# Shaping a nanobody against metallothionein

Our target is metallothionein, or possibly one domain of it: MSDQQCECHRCIAEQKLGQQVGSMWLPLSSTRMILCPVCGCKRCPKASDHDLACTDSNERGQPGSIYQ

Our starting nanobody, numbered sequentially along the chain, is: EVQLLESGGGLVQPGGSLRLSCAASGFTVDNYDMSWVRQAPGKGPEWVSGISEEDGTTYYADSVQGRFTISRDNSKNTLYLQMNSLRAEDTAVYYCARMRDSYYGPPFSISNIISRGQGTLVTVSS

Modelled complex:
């Protein structure tokens, strides 16, 4: 059984997910939007940290979200 | 509970106009990309128009460009579609849709719909 690799903002930073373009390192978050795998919202706290619960919400100011 | 309630549909002659409304509750419309999607009888859904939450930029399918105008009123938490110069081909059930974010940005896609209302019927006929 295969599991999908986590690409939340925390995992991007910890596992250094991204690509090298010339002399510049581009984290995955600079090449595409990072979305909650459950609800698809960028402002959902689970998109920032997979250990946080999905809120099914793109409202601004959610605790744990990197967005305001 | 998230709800989207479309209204304003009806029977109109070719060349006529209608304004559709979508009253939203359970979420704030300007925190989401929002769209109008239509479905003619026996056909798949077709994206019509969208408005970006980030900056309010509006987008239109080629088939409606220049005839339809999407807008929102954040104080009423309501989305609108002004439809002018209506044609028989515009006959469909029109749905207001709340959109998930896109991985690579615009354009809008029906595959990104996370909720929609029951729709309002627009019939364009002589």
């Amino acid at each position: 059984m295969s599991d999908q690799q986590c690409e939340c903002h925390r995992c991007i930073a910890e596992q250094k997910l991204g690509q090298q373009v010339g002399s510049m390192w581009l984290p995955l978050s600079s090449t595409r939007m990072i979305l909650c795998p459950v609800c698809g919202c960028k402002r959902c706290p689970k998109a920032s940290d997979h250990d946080l619960a999905c809120t099914d919400s793109n409202e601004r100011g959610q605790p744990g979200s990197i967005y305001q | 509970e998230v709800q989207l309630l479309e209204s304003g549909g009806g029977l109109v002659q070719p060349g006529g106009s209608l304004r559709l409304s979508c009253a939203a509750s359970g979420f704030t419309v300007d925190n989401y990309d929002m769209s109008w999607v239509r479905q003619a009888p026996g056909k798949g859904p077709e994206w019509v128009s969208g408005i970006s939450e980030e900056d309010g930029t509006t987008y239109y399918a080629d088939s409606v460009q220049g005839r339809f105008t999407i807008s929102r009123d954040n104080s009423k938490n309501t989305l609108y579609l002004q439809m002018n110069s209506l044609r028989a081909e515009d006959t469909a059930v029109y749905y207001c849709a709340r959109m998930r974010d896109s991985y690579y940005g615009p354009p809008f896609s029906i595959s990104n719909i996370i909720s929609r209302g029951q729709g309002t019927l627009v019939t364009v006929s002589s």

Every structure and every change in binding here is predicted rather than measured.

## CDR2 and CDR1

We begin in the binder's CDR2 with E53->D, and predicted affinity goes up. The starting design has no reliable pose, but now D53 forms salt bridges with target K42 and R43. The charge is unchanged, so perhaps the shorter side chain positions it better. This becomes the current lead.

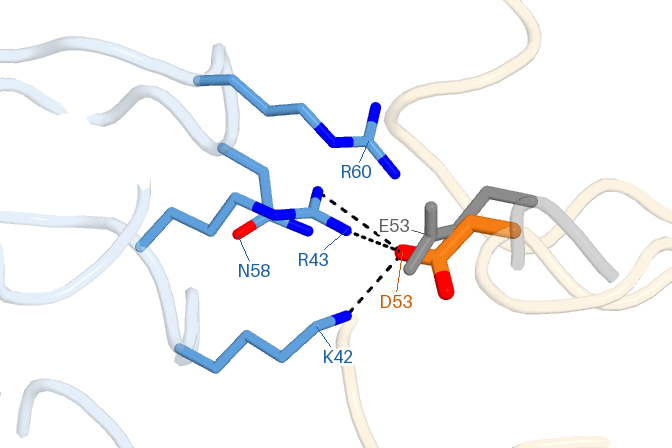
E53->D is shown with target K42, R43, N58 and R60, the old side chain gray, the new one orange and the target's residues blue. In every panel, a dashed line is a polar contact in that particular model; only those that persist from model to model count as bonds in the text.

Over in CDR1, the predicted effect of N31->L is severely detrimental. N31 hydrogen-bonds to target R43 and N58 through its backbone, and to E59 and R60 through its side chain. Leucine has no side-chain amide, which may be why the binder can no longer be placed with confidence.

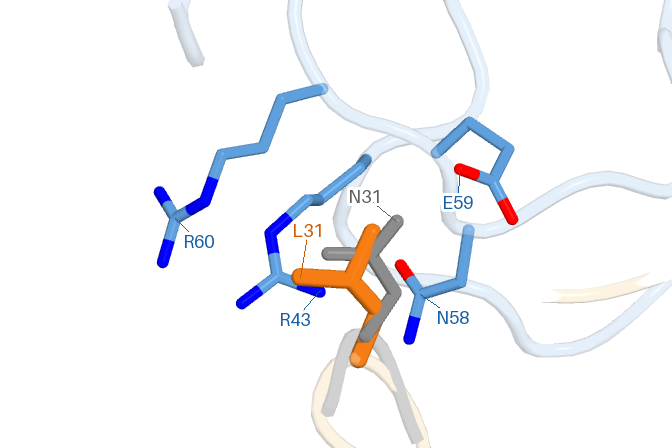
N31->L is shown with target R43, N58, E59 and R60.

If we make Y32->F next door, binding is expected to suffer. Y32 rests against target N58 and hydrogen-bonds to its backbone. Removing just the hydroxyl leaves the pose uncertain, suggesting that this bond matters.

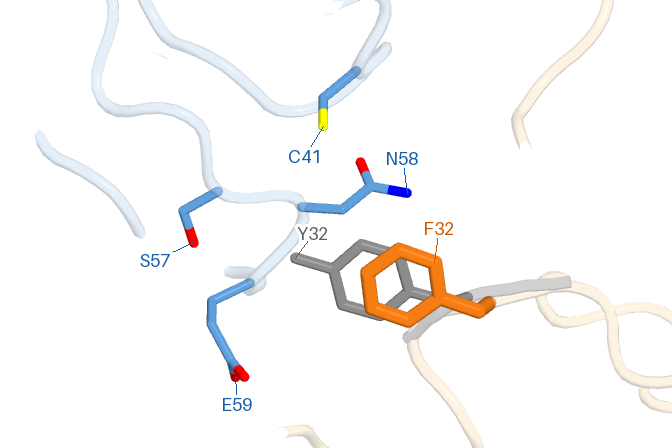
Y32->F appears beside target C41, S57, N58 and E59.

## CDR3 and its neighboring loops

Swapped into the current lead, F27->N in CDR1 and R100->T in CDR3 impair modelled binding. Binder F27 only grazes target E59, as binder R100 does target C39, yet the variant has no dependable pose. Such light contacts don't explain the loss, and we can't separate the two mutations.

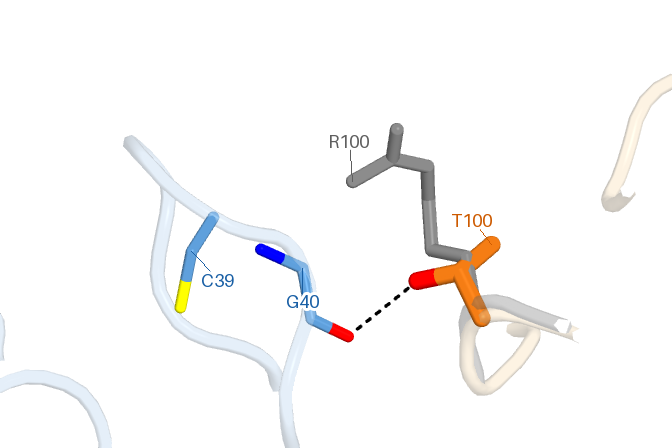
R100->T is shown with target C39 and G40.

For this binder, S102->V in CDR3 is predicted to help binding. Serine and valine both just brush target M33 and L35. A nonpolar side chain may suit those hydrophobic neighbors, though the contacts show no difference. We carry V102 forward with D53.

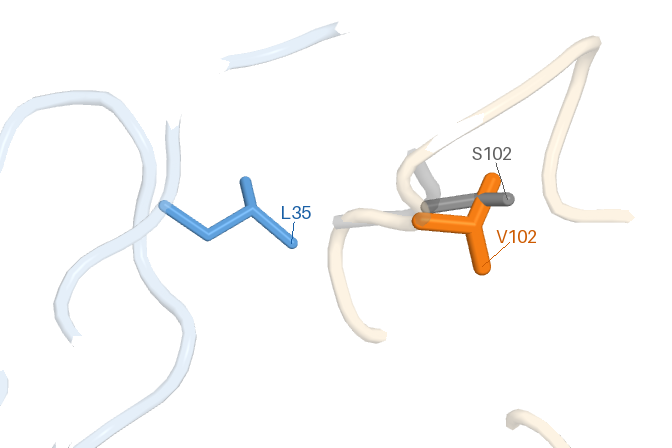
S102->V appears beside target L35.

The next trial repeats Y32->F on this new background, and predicted binding is inferior to the current lead's. This time we have a pose to read. The ring still lies against target N58, but its hydrogen bond is gone, as is the backbone bond from binder T28 to target E59. Packing alone seems insufficient here.

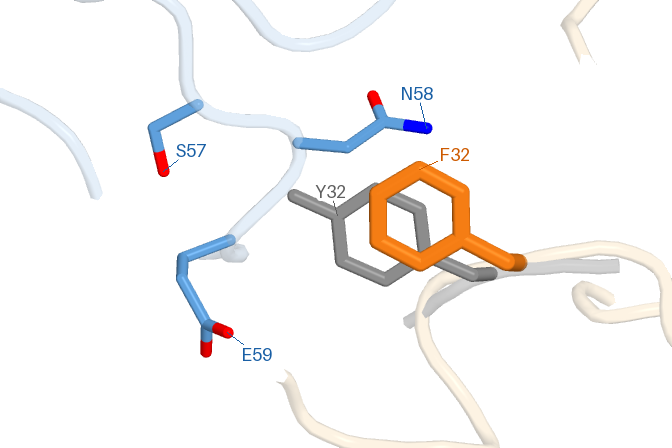
Y32->F is shown with target S57, N58 and E59.

## Around target K42

Now take D53->E in CDR2 with D101->E in CDR3: computed affinity drops sharply. D101 nestles against target L35 and K42, forms a salt bridge with K42, and hydrogen-bonds to the K42 backbone and to N58. E101 keeps the packing and the N58 bond but loses both polar links to K42. Binder E53 keeps its salt bridges and trades a backbone bond to target R60 for another bridge. Both charges survive, so geometry is the likely problem, at either position or both.

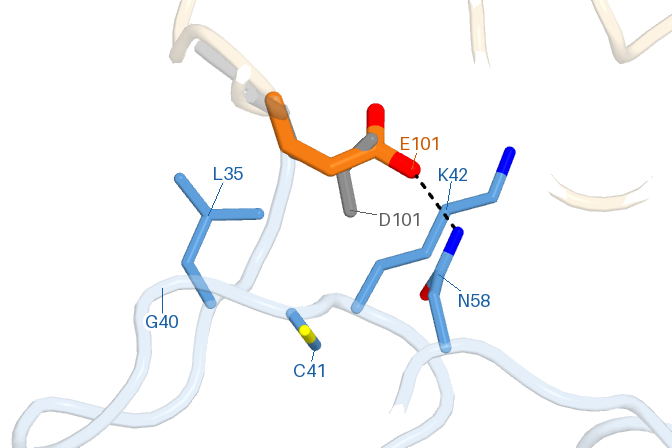
D101->E appears with target L35, G40, C41, K42 and N58.

The effect of pairing D53->E with D101->G is also strongly unfavorable in the prediction. E53 still pairs with target K42 and R43 but loses the backbone bond to R60. Glycine, having no side chain, scarcely reaches target L35 and G40.

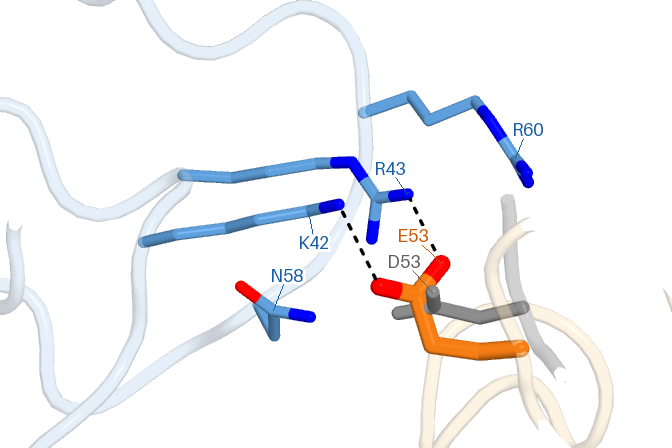
D53->E is shown with target K42, R43, N58 and R60.

If we make D101->G alone, modelled binding is badly compromised. A backbone-to-backbone bond with target G40 replaces all the aspartate's contacts, while binder N31 and D53 lose hydrogen bonds to target R60. This trial isolates D101, which appears to steady the other loops as well as its own.

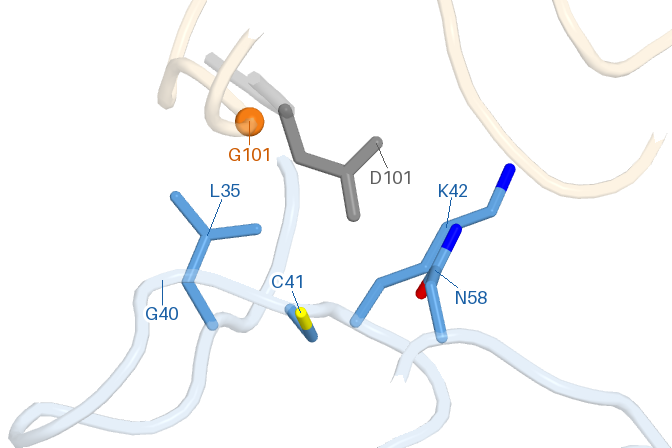
D101->G appears with target L35, G40, C41, K42 and N58.

## Along the flanks of the site

Placed in the current lead's CDR1, D30->P and Y32->P greatly impair predicted binding, leaving no trustworthy pose. The D30 backbone normally bonds to target R60, and Y32 to target N58. Proline restricts the backbone and lacks an amide hydrogen, so either mutation could distort the loop.

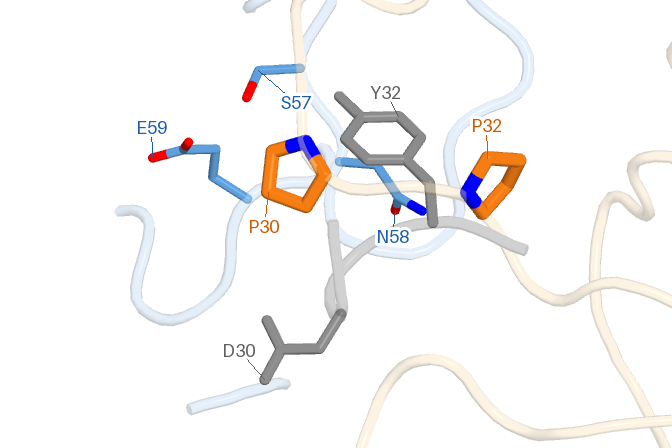
D30->P and Y32->P are shown with target S57, N58 and E59.

For this binder, Y104->D in CDR3 is computed to hinder binding severely. Y104 leans on target R32. You might think an acid would suit an arginine, but the pose becomes uncertain. The broad aromatic surface probably matters more here than an opposite charge.

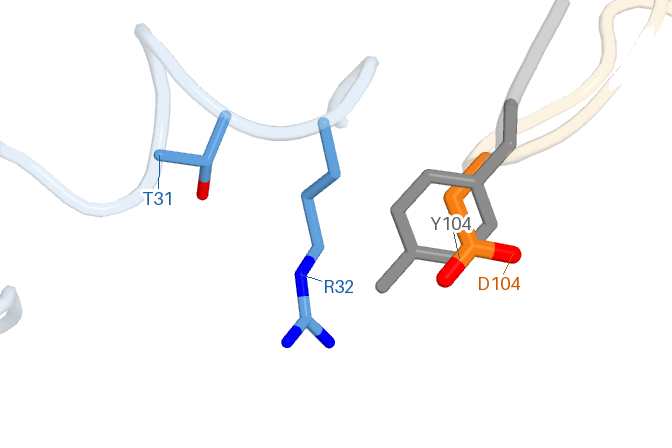
Y104->D appears beside target T31 and R32.

With S52->N in CDR2 and I114->K in CDR3, the binder is predicted to surpass the current lead. Position 52 makes no lasting target contact before or after. Nor does I114, but K114 forms a salt bridge with target D56. Binder E54 also gains one with target R43, while binder N31 and D53 lose hydrogen bonds to target R60. The new charge pairs may outweigh those losses, though neither mutation is tested alone. We keep both.

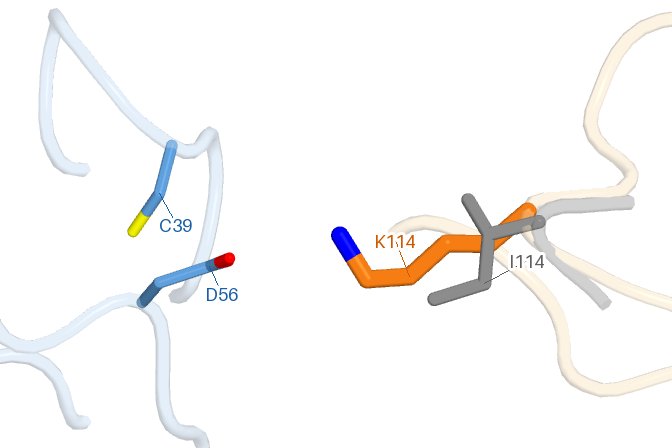
I114->K is shown with target C39 and D56.

## Across CDR1 and CDR3

Combine D30->E in CDR1 with M99->E in CDR3, and predicted affinity falls steeply. Neither original residue consistently touches the target in the current lead, so direct contacts don't explain why the variant lacks a clear pose. A new charge at the base of CDR3 might disturb the loop, but that is conjecture.

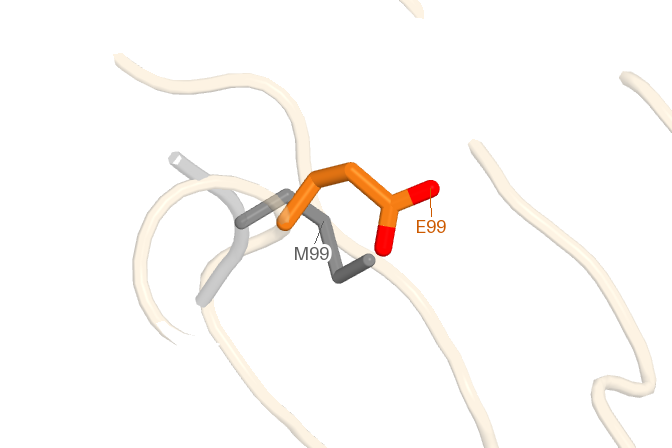
M99->E is laid onto the earlier design's pose, with no target residue close enough to draw.

The modelled effect of D101->M is highly detrimental. Methionine packs broadly, against target M33, L35, C41, K42 and N58, and binder E54 picks up a salt bridge to target K42. But the aspartate's own salt bridge and hydrogen bonds vanish, and extra packing apparently cannot replace them.

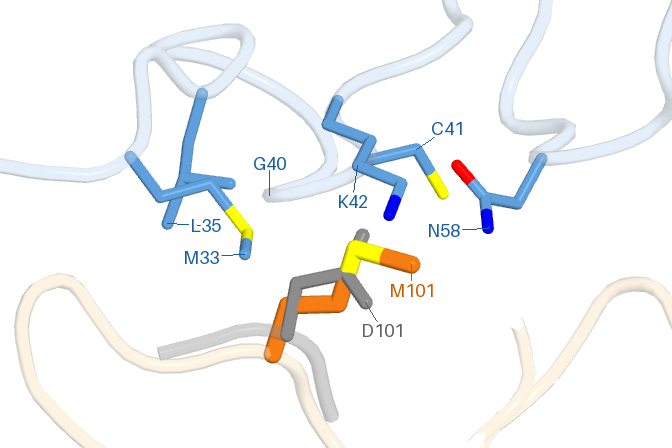
D101->M appears with target M33, L35, G40, C41, K42 and N58.

If we make Y32->D in CDR1 and G105->Y in CDR3, binding is expected to improve. D32 gives up the ring's packing but still hydrogen-bonds to target N58, which phenylalanine cannot do. Position 105 has no persistent target contact either way. Target R60 gains backbone bonds from binder D30 and D53, plus a salt bridge from D30. Meanwhile, binder T28 loses its backbone bond to target E59, and binder K114 its bridge to target D56. A better hold on R60 may explain the gain, but the credit belongs to the pair, and both join the current lead.

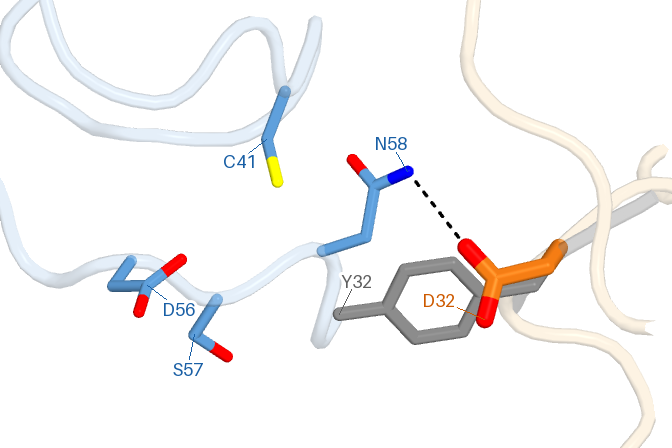
Y32->D is shown with target C41, D56, S57 and N58.

Swapped into that lead's CDR3, Y103->W and Y104->R sharply weaken computed binding. W103 keeps the tyrosine's packing against target R32 and its backbone bond with target M33, but loses L35. R104 no longer holds target R32, possibly because like charges repel. Either mutation could be responsible, and we keep neither.

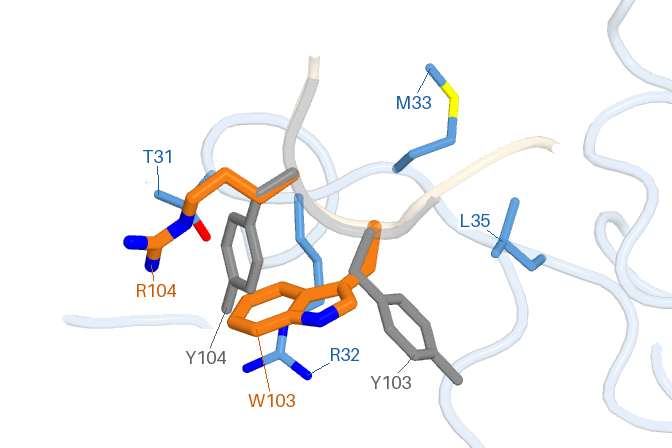
Y103->W and Y104->R appear with target T31, R32, M33 and L35.

## The whole interface

Our best design carries Y32->D, S52->N, E53->D, S102->V, G105->Y and I114->K. It has a confidently modelled interface and is predicted to bind far better than the start.

Here is its sequence: EVQLLESGGGLVQPGGSLRLSCAASGFTVDNDDMSWVRQAPGKGPEWVSGINDEDGTTYYADSVQGRFTISRDNSKNTLYLQMNSLRAEDTAVYYCARMRDVYYYPPFSISNIKSRGQGTLVTVSS

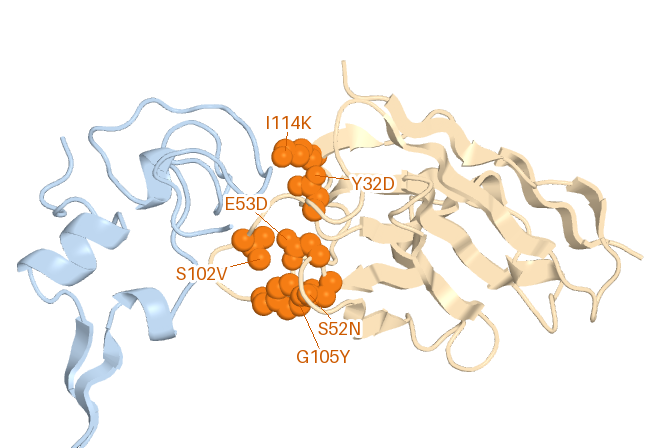
The final complex shows the target in pale blue and the binder in pale orange, with side chains that differ from the start as orange spheres.

So what does this target want? The predictions favor acids facing its K42, R43 and R60: aspartate at binder positions 53 and 101 above all, supported by D30 and E54. In CDR1 they favor hydrogen bonding to target N58 through R60, from binder T28, N31 and a polar side chain at 32. In CDR3 they favor tyrosines at 103 and 104 against the target's R32 to L35 stretch, with valine beside them at 102. Binder N52, Y105 and K114 arrive in pairs of mutations and end without steady target contacts, so their individual value remains open.

The predictions argue against replacing hydrogen-bonding side chains with nonpolar ones at binder positions 31, 32 and 101, against glycine at 101, and against a charge at 104. Prolines at 30 and 32, tried together, also fare poorly. And even trading aspartate for glutamate calls for caution, because this target seems to care where a charge sits as well as what sign it has.